Notes on a designed minibinder and a lysine-rich strand surface

The residue to notice first on this target is a tyrosine on an exposed strand, an aromatic ring with lysines for neighbors. A binder here has to deal with both, offering surface to the ring and negative charge to the lysines. The target is a glycolipid-binding domain-containing protein from Bacillales, and the binder is a 92-residue helical minibinder. Every structure and every outcome below is a computed prediction; nothing here has been measured.

Target sequence: MKQIAVWENKKSTGSEFLEVKSSEDNSIAKSSIISIENDTPLKIEYKIELTNWFTKNVKIDLLNLGKSLYLESNQNHQWFDEHGNEITELSGAIDIDISCSPFTNSLPINRVDWRLNKPQSFLMVYIKVPELTLKKVEQVYTLIKEEKDYQMFDYRSSSFQSTIQVDKDGLVIEYPKLFKRKY
Starting binder sequence: VSLDFANMSDREIAEAILDSLEYMMYPIEFDVRRALAGGDDDLDPYDYYDLEDENGVGDIMAEIRALFKEILEDARGILEDILKILEEARKR

Here is the predicted structure of the unmutated complex.
């Protein structure tokens, strides 16, 4: 199965082209992003490999900056760099959150069986782009509305809150003020 | 309203109450964090991590979260007691 999504970045004059290919329990997400962040142009590609919506690994390439990041996770939620060294500060985080893309919001959404109005808390690897810095953060999602063709989630992280609309495949339709689905 | 509650067991209703209580606590936490952090509405979600670190918000929110946990545990205890009362009443 193959899915394509195109998002407009409403804050930073940008666009993302995402392709997700799924076979049984495995998915590969590949994306290209062109944006302008603080007057700096960015050309970004990422690839995420998933098993049952758990992250196996992620590669992020900042093509115009010649910088990249690779992370790999195991079944015990330990995280490793490209050299196989454990990044112990990230231990226990389940998902990644890439700052320039709404795709990573789909990871907990598609992994969890949601009950209406039951909040679920997750530890995430927050990846700030373009700095490629890492931080383990807590995020809370709550399914607050379920319709035939879309769902609404209350999303909270530290002092930030948003109500995110996703399609039936868990891909973001509207992330107010940040991202809007164009395809 | 008969549709939702008429189809739920006593325990299912109790868990729905606890879920709703827990969910209502997050807007309170949000407002306290914003008041302590000093940010504005134009910041993106990722800027708040640094602001909260700079303003020492984490220790205060940890105390508030501990109080929320206590409230939720007390509420669970009360609901379990109510479930016992209802179970005894239904036997006769």
């Amino acid at each position: 199965m193959k899915q394509i999504a195109v998002w407009e970045n409403k804050k930073s004059t940008g666009s993302e082209f995402l392709e997700v290919k799924s076979s049984e329990d495995n998915s590969i997400a590949k994306s290209s992003i062109i944006s302008i962040e603080n007057d700096t142009p960015l050309k970004i590609e990422y690839k995420i490999e998933l098993t049952n919506w758990f992250t196996k690994n992620v590669k992020i390439d900042l093509l115009n900056l010649g910088k990249s990041l690779y992370l790999e996770s195991n079944q015990n939620h330990q995280w490793f760099d490209e050299h196989g060294n454990e990044i112990t500060e990230l231990s226990g985080a389940i998902d990644i959150d890439i700052s320039c893309s709404p795709f990573t919001n789909s990871l907990p959404i598609n992994r969890v069986d949601w009950r209406l109005n039951k909040p679920q808390s997750f530890l995430m690897v927050y990846i700030k782009v373009p700095e490629l810095t890492l931080k383990k953060v807590e995020q809370v999602y709550t399914l607050i509305k379920e319709e035939k063709d879309y769902q609404m989630f209350d999303y909270r992280s530290s002092s930030f809150q948003s109500t995110i609309q996703v399609d039936k495949d868990g891909l973001v339709i509207e992330y107010p003020k940040l991202f809007k689905r164009k395809y | 309203v008969s549709l939702d509650f008429a189809n739920m067991s006593d325990r299912e209703i109790a868990e729905a109450i606890l879920d709703s209580l827990e969910y209502m606590m997050y807007p309170i936490e949000f407002d306290v964090r914003r008041a302590l952090a000093g940010g504005d509405d134009d910041l993106d979600p990722y800027d708040y991590y640094d602001l909260e670190d700079e303003n020492g918000v984490g220790d205060i929110m940890a105390e508030i979260r501990a109080l929320f946990k206590e409230i939720l545990e007390d509420a669970r205890g009360i609901l379990e007691d109510i479930l016992k009362i209802l179970e005894e009443a239904r036997k006769r």

The tyrosine is the target's Tyr126, with Lys128 and Lys135 close by. In the starting model, binder residues Tyr46 and Tyr49, both on helix 2, lie against it. Tyr49 also touches the target's Lys135, Val137, Ser157 and Ser158. Binder helix 1 covers a second area: Asp19 pairs with the target's Arg115, Tyr23 and Tyr26 rest on Pro119, and Phe30 meets Phe160. Each round below changes the best design so far, called the template.

Round 1 combines Asp42Glu, Leu43Gln and Tyr49Asp. For this target the combination is predicted to be unfavorable, and the template stays. Asp42 only grazes the target's Lys11 and Leu43 has no steady contact, while Tyr49 sits at the center of the helix 2 contacts. The variant's pose is too uncertain to read new contacts. One inference is that aspartate, small and without a ring, cannot replace the tyrosine's broad contact, even with Lys135 nearby.

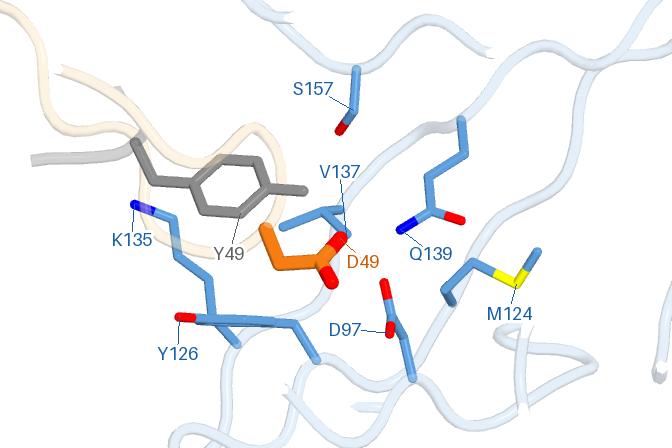
Close-up of Tyr49Asp laid onto the earlier design's pose, with the old side chain gray, the new one orange, and target residues including Tyr126, Lys135, Val137 and Ser157 blue. Here and below, any dashes link polar atoms that lie close in one sampled model; the discussion ignores those that don't recur across predictions.

Round 2 pairs Phe30Glu with Tyr49Arg. Together in the binder, these substitutions are predicted to weaken binding, so the template is unchanged. Phe30 had packed on the target's Ser159, Phe160 and Gln161, and Tyr49 on the strand residues and Ser157. No reliable new contacts are modelled. A likely factor is charge: arginine at 49 brings a positive group toward Lys135. The pairing does not show which substitution costs more.

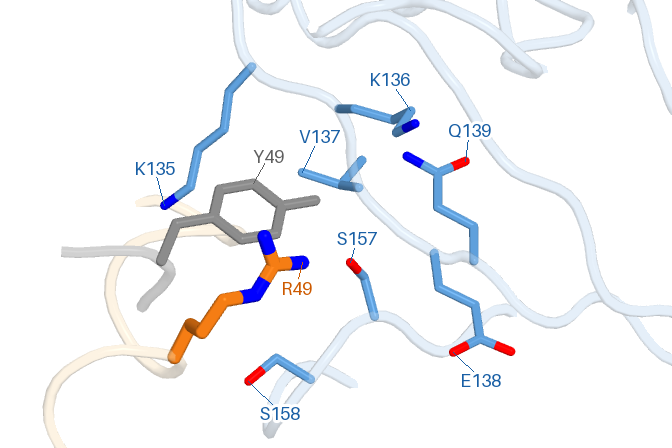
Close-up of Tyr49Arg with the target's Lys135, Val137, Glu138, Gln139, Ser157 and Ser158.

Round 3 tests Tyr49Gln alone. The variant should bind the target less tightly than the template, by prediction, and is not kept. The tyrosine had packed on Tyr126, Lys135 and Val137 and hydrogen-bonded to Ser157. Glutamine is polar but has no ring, so lost packing may be the cost in this template. The model does not place the variant well enough to confirm it.

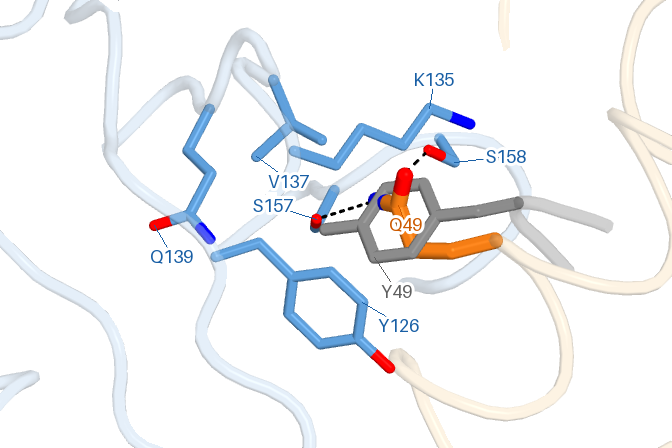
Close-up of Tyr49Gln with the target's Tyr126, Lys135, Val137, Gln139, Ser157 and Ser158.

Round 4 brings Asp19Asn, Asp42Arg and Arg65Thr. The set is predicted to be unfavorable for this target, and the template stands. Asp19 had a salt bridge with the target's Arg115, and Arg65 on helix 3 had one with Glu138. Asparagine and threonine carry no charge, so both pairings are probably lost, while Asp42Arg puts a positive charge near Lys11. The new pose is unsure, and the three effects cannot be separated.

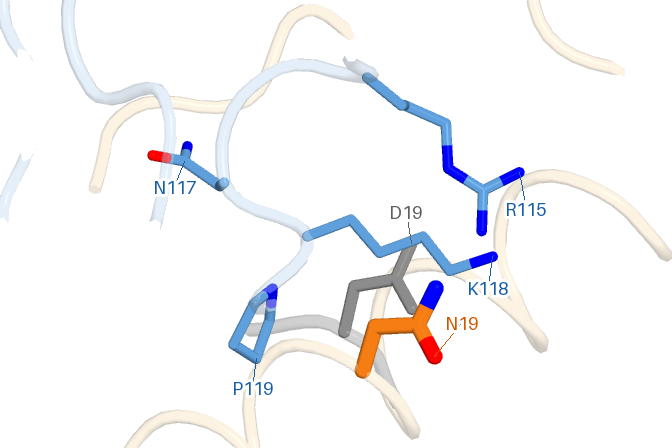
Close-up of Asp19Asn laid onto the earlier design's pose, with the target's Arg115, Asn117, Lys118 and Pro119.

Round 5 joins Tyr23Phe, Tyr49Phe and Asp50Glu. In the binder, this trio is predicted to weaken binding, and it is set aside. Tyr23 had packed on the target's Pro119, Thr142, Ile144 and Asp154; Asp50 only brushed Lys128. Phenylalanine keeps the ring but drops the hydroxyl, so the hydrogen bond from residue 49 to Ser157 cannot survive in its old form. That may contribute, though no dependable pose supports it and no single substitution can be blamed.

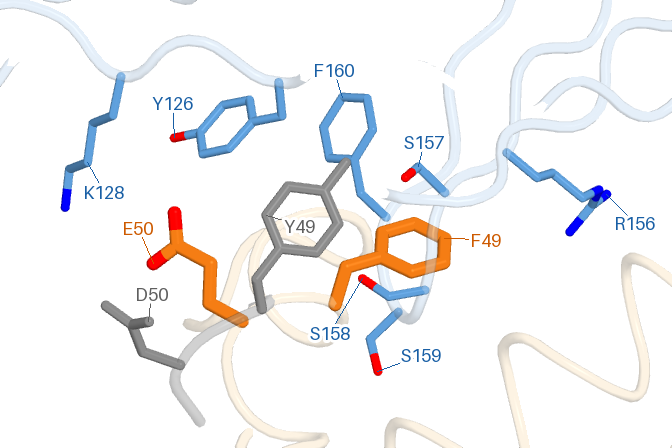
Close-up of Tyr49Phe and Asp50Glu laid onto the earlier design's pose, with target residues including Tyr126, Lys128, Ser157 and Phe160.

Round 6 makes Val1Gln, Pro27Gly and Asp50Glu. This variant should bind the target much more tightly than the template, by prediction, and it becomes the new template. Val1 had no steady contact; Gln1 now packs on the target's Leu116, and its backbone bonds with the backbone of Ile144. Gly27 keeps only a trace of proline's contact with Arg156, and Glu50 has no steady partner. Elsewhere, Phe30 gains Arg156 and Asp44 gains a salt bridge with Lys128, while Tyr26 loses Arg156 and Glu29 comes near the like-charged Glu138. The new contacts at the binder's first residue may help, but the three substitutions are not separated.

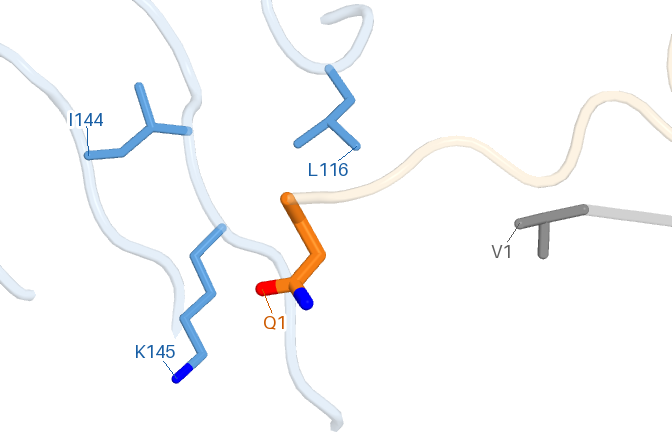
Close-up of Val1Gln, the old binder laid onto the new pose, with the target's Leu116, Ile144 and Lys145.

Round 7 combines Asp19Thr, Asp47Glu and Asp53Gln. Against this target the prediction is strongly unfavorable, and the template remains. Asp19 had paired with Arg115 and Asp53 with Lys135, whereas Asp47 had no steady contact. Two negative charges facing basic target residues disappear, which is a plausible reason for the large drop. The variant's own contacts are too uncertain to say more.

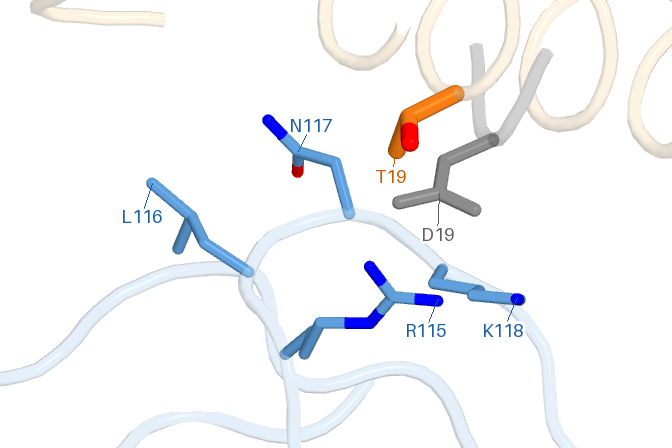
Close-up of Asp19Thr with the target's Arg115, Leu116, Asn117 and Lys118.

Round 8 is Tyr48Ser alone, on helix 2. In the binder, it is predicted to strengthen binding, and it is carried forward. Tyr48 had packed on the target's Ser159 and Phe160. Ser48 still touches both, its side chain hydrogen-bonds to the backbone of Ser157, and its own backbone bonds to Ser158. Asp47 also gains a salt bridge with Lys11, while Asp44 loses Lys128. A small polar side chain seems to suit this run of target serines.

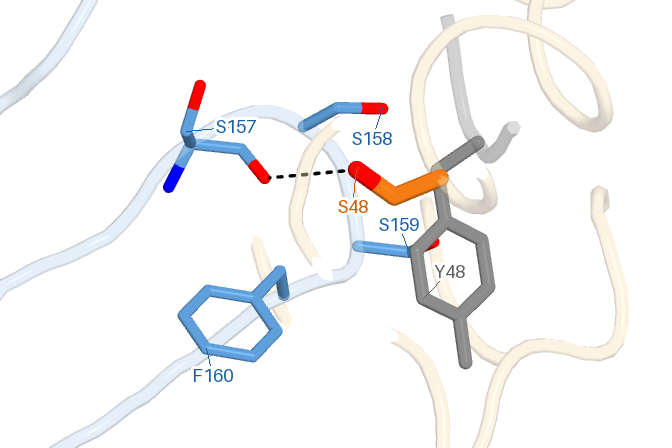
Close-up of Tyr48Ser with the target's Ser157, Ser158, Ser159 and Phe160.

Round 9 is Arg33Glu alone, on helix 1. The variant should bind the target far less tightly than the template, by prediction, and is dropped. Arg33 had packed on the target's Ser158 and Ser159; Glu33 has no steady contact. Gln1 also loses Leu116 and its bonds to Asn117 and Ile144, though Glu22 gains a salt bridge with Lys118. Losing the longer arginine's reach over the serines is a reasonable inference for part of the drop.

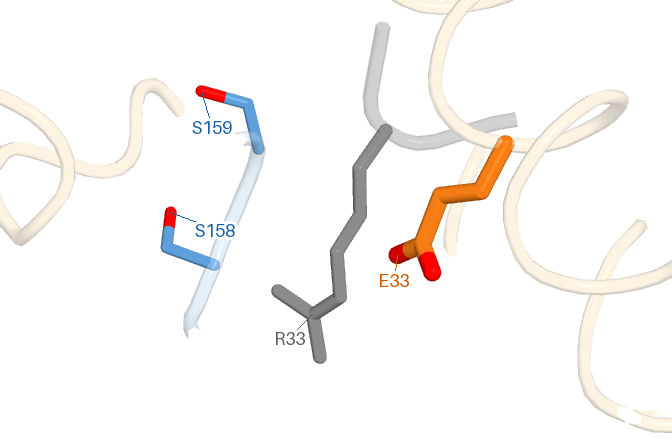
Close-up of Arg33Glu with the target's Ser158 and Ser159.

Round 10 is Glu15Gln. For this target it is predicted to have about no effect, and the template is kept. Glu15 had a salt bridge with Arg115; Gln15, similar in size but uncharged, still packs on that arginine. The retained contact may offset the lost charge in this template.

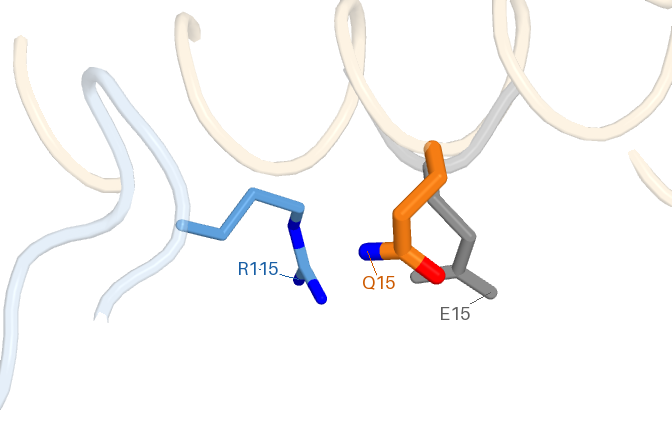
Close-up of Glu15Gln with the target's Arg115.

Round 11 pairs Phe30Leu with Tyr49Gln. Together in the binder, they are predicted to strengthen binding, and the pair becomes part of the template. Leu30 keeps Arg156, Ser159 and Gln161 but gives up Phe160. Gln49 keeps Lys135 and Val137, loses Tyr126, and hydrogen-bonds to Ser158. Arg34 now reaches the backbone of Ser159 and Asp41 that of Gln161, while the salt bridges from Asp44 and Asp47 to Lys11 go. Gln49 alone looked worse in the starting design, so its value appears to depend on its surroundings; Leu30's share is not isolated.

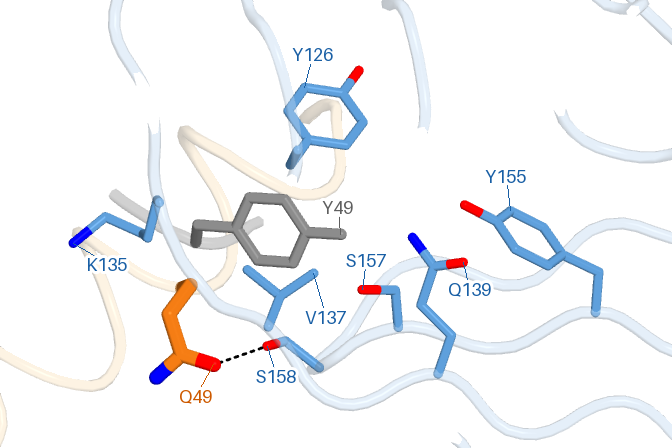
Close-up of Tyr49Gln with target residues including Tyr126, Lys135, Val137, Ser157 and Ser158.

Round 12 makes Ser20Glu, Tyr46Glu and Asp53Glu. This variant should bind the target less tightly than the template, by prediction, and is not kept. Tyr46 had packed on Tyr126, Lys128, Thr133 and Lys135. Glu46 pairs with Lys128 and hydrogen-bonds to Tyr126 but loses the other two. Glu53 keeps its salt bridge with Lys135, and Glu20 merely grazes Asn117. The lost breadth of the ring at 46 may outweigh the added charge pairing.

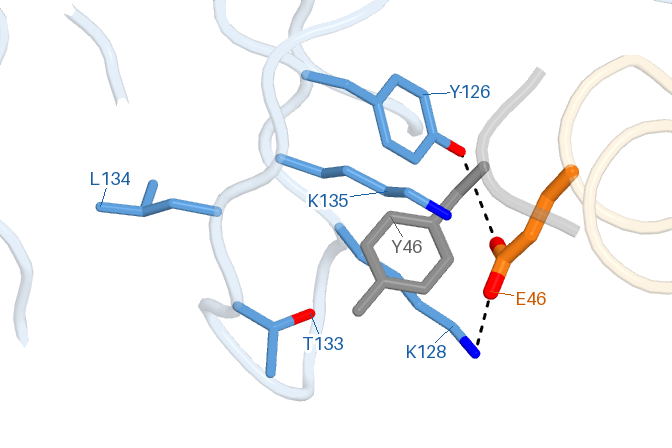
Close-up of Tyr46Glu with the target's Tyr126, Lys128, Thr133, Leu134 and Lys135.

Round 13 joins Tyr46Glu with Leu79Met. The pair is predicted to be unfavorable for this target, and the template holds. Glu46 packs only on Tyr126 and Lys128, this time without a modelled salt bridge. Residue 79 has no steady target contact before or after. Smaller coverage at 46 is again a fair inference, although Met79 could matter within the binder itself.

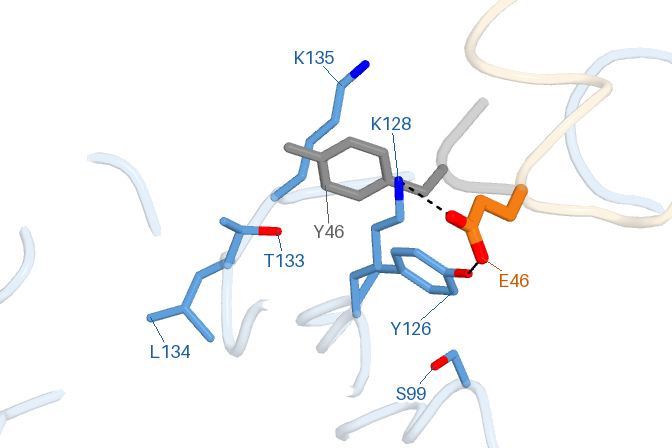
Close-up of Tyr46Glu with target residues including Tyr126, Lys128, Thr133 and Lys135.

Round 14 combines Ser20Glu, Asp42Gln and Leu43Ile. In the binder, the set is predicted to weaken binding, and it is left out. The direct changes are faint: Glu20 grazes Asn117, Gln42 loses a glancing touch on Lys11, and Ile43 still just reaches Phe160. Farther off, Asp41 loses its bond to the backbone of Gln161 and Asp44 trades Lys128 for Lys11. These contacts do not clearly explain the result.

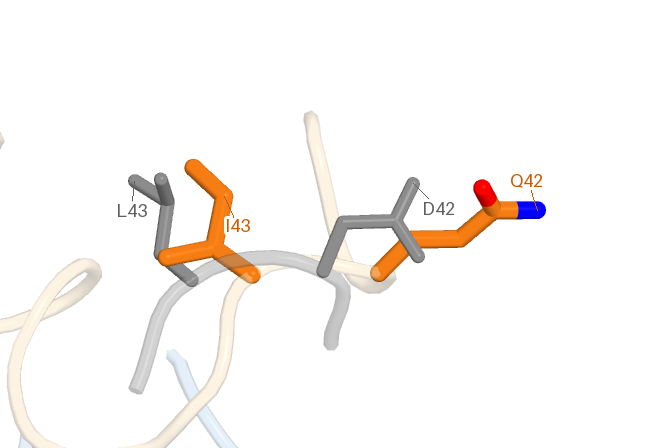
Close-up of Leu43Ile and Asp42Gln, with no target residue close enough to be drawn.

Round 15 is Tyr46Glu alone. The variant should bind the target less tightly than the template, by prediction, and the template stays. Glu46 gains a salt bridge with Lys128 and a hydrogen bond to Tyr126 but loses Thr133 and Lys135, while Leu30 loses Arg156. With no other substitution present, the cost belongs to position 46, plausibly because glutamate lacks the ring's broad surface.

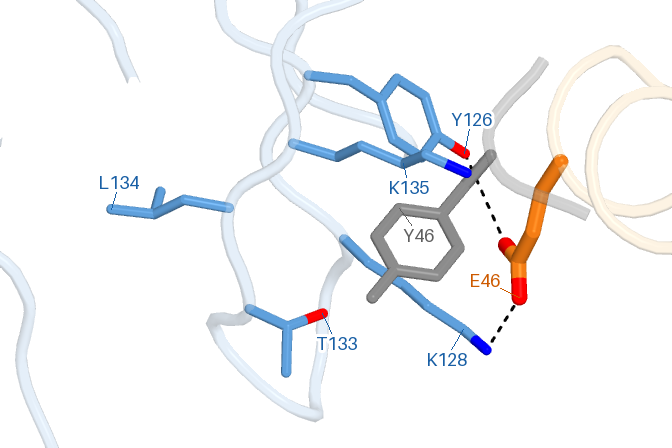
Close-up of Tyr46Glu alone, with the target's Tyr126, Lys128, Thr133, Leu134 and Lys135.

Round 16 brings Asp19Trp, Gly27Phe and Asp40Thr. Against this target the prediction is strongly unfavorable, and none is adopted. Asp19 had paired with Arg115 and packed on Lys118; Gly27 and Asp40 had only slight contacts. Tryptophan is large but uncharged, so it cannot replace that salt bridge. The modelled pose is not trustworthy enough to divide the blame.

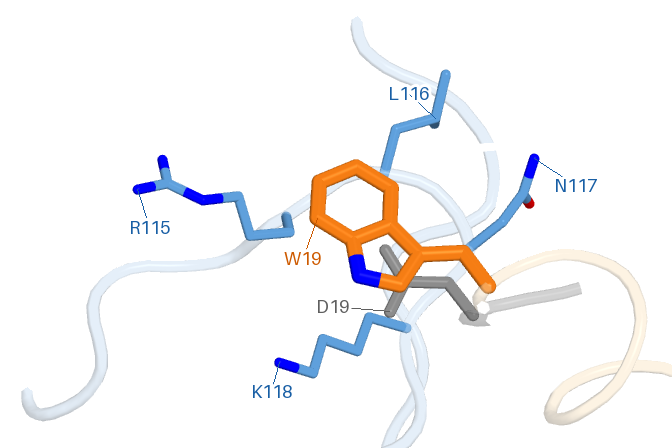
Close-up of Asp19Trp with the target's Arg115, Leu116, Asn117 and Lys118.

Round 17 pairs Tyr46Glu with Phe68Met. Together in the binder, they are predicted to weaken binding greatly, and the template is retained. Glu46 makes the same contacts as in round 15, yet the drop is larger. Phe68 on helix 3 never steadily touches the target, so Met68 may disturb the binder's own packing; the interface contacts cannot settle that.

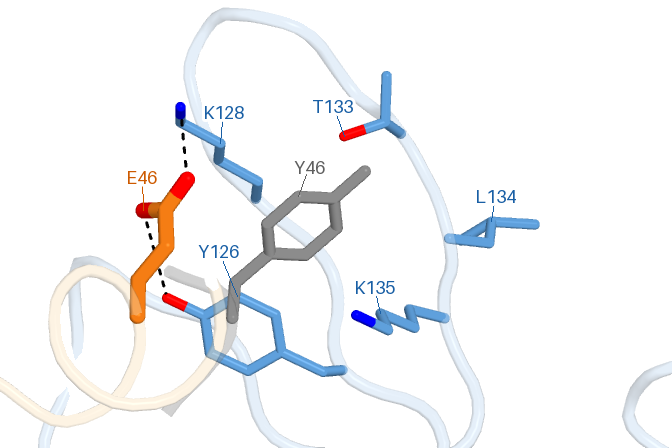
Close-up of Tyr46Glu, from the pair with Phe68Met, with target residues including Tyr126, Lys128, Thr133 and Lys135.

Round 18 returns to Glu15Gln, now in the newer template. The variant should bind the target less tightly than the template, by prediction, and is not kept. Gln15 again packs on Arg115 without the salt bridge. This time Asp41 loses the backbone of Gln161, Tyr46 loses Thr133 and Glu50 loses Lys135. The missing charge may matter more here than in round 10, where the effect was about neutral.

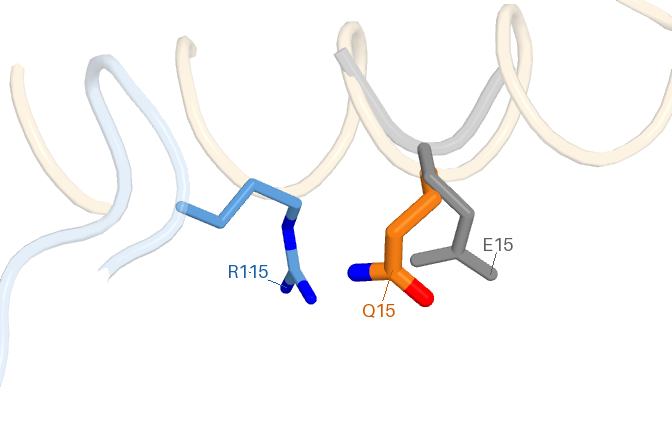
Close-up of Glu15Gln in the newer template, with the target's Arg115.

The best design overall is the template set in round 11. It carries Val1Gln, Pro27Gly, Phe30Leu, Tyr48Ser, Tyr49Gln and Asp50Glu, and is predicted to bind far better than the start.

Final binder sequence: QSLDFANMSDREIAEAILDSLEYMMYGIELDVRRALAGGDDDLDPYDSQELEDENGVGDIMAEIRALFKEILEDARGILEDILKILEEARKR

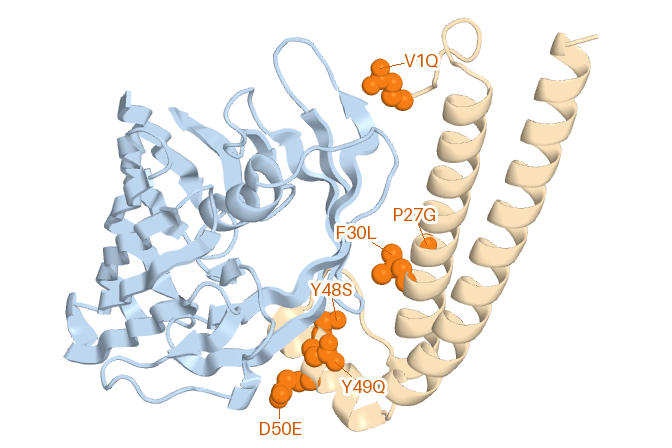
The whole final complex, target pale blue and binder pale orange, with the side chains that differ from the start as orange spheres.

What does this target want from a binder? The predictions favor a broad aromatic at binder position 46, over Tyr126, Lys128, Thr133 and Lys135; glutamate there lost ground in every round, including alone. They favor negative charge facing the basic residues: Asp19 and Glu15 toward Arg115, Asp53 toward Lys135. The evidence is softer for 19 and 53, whose changes always came in company, and for 15, where glutamine was once neutral. Near the target's serines, they favor a small polar residue at 48 and arginine at 33, not glutamate. Position 30 accepts leucine in the final setting, while glutamate there came only in a losing pair. Position 49 depends on context: glutamine belongs to the best design but looked worse alone at the start. Gln1, Gly27 and Glu50 arrived together with a large predicted gain, so they are best kept as a group until tested apart.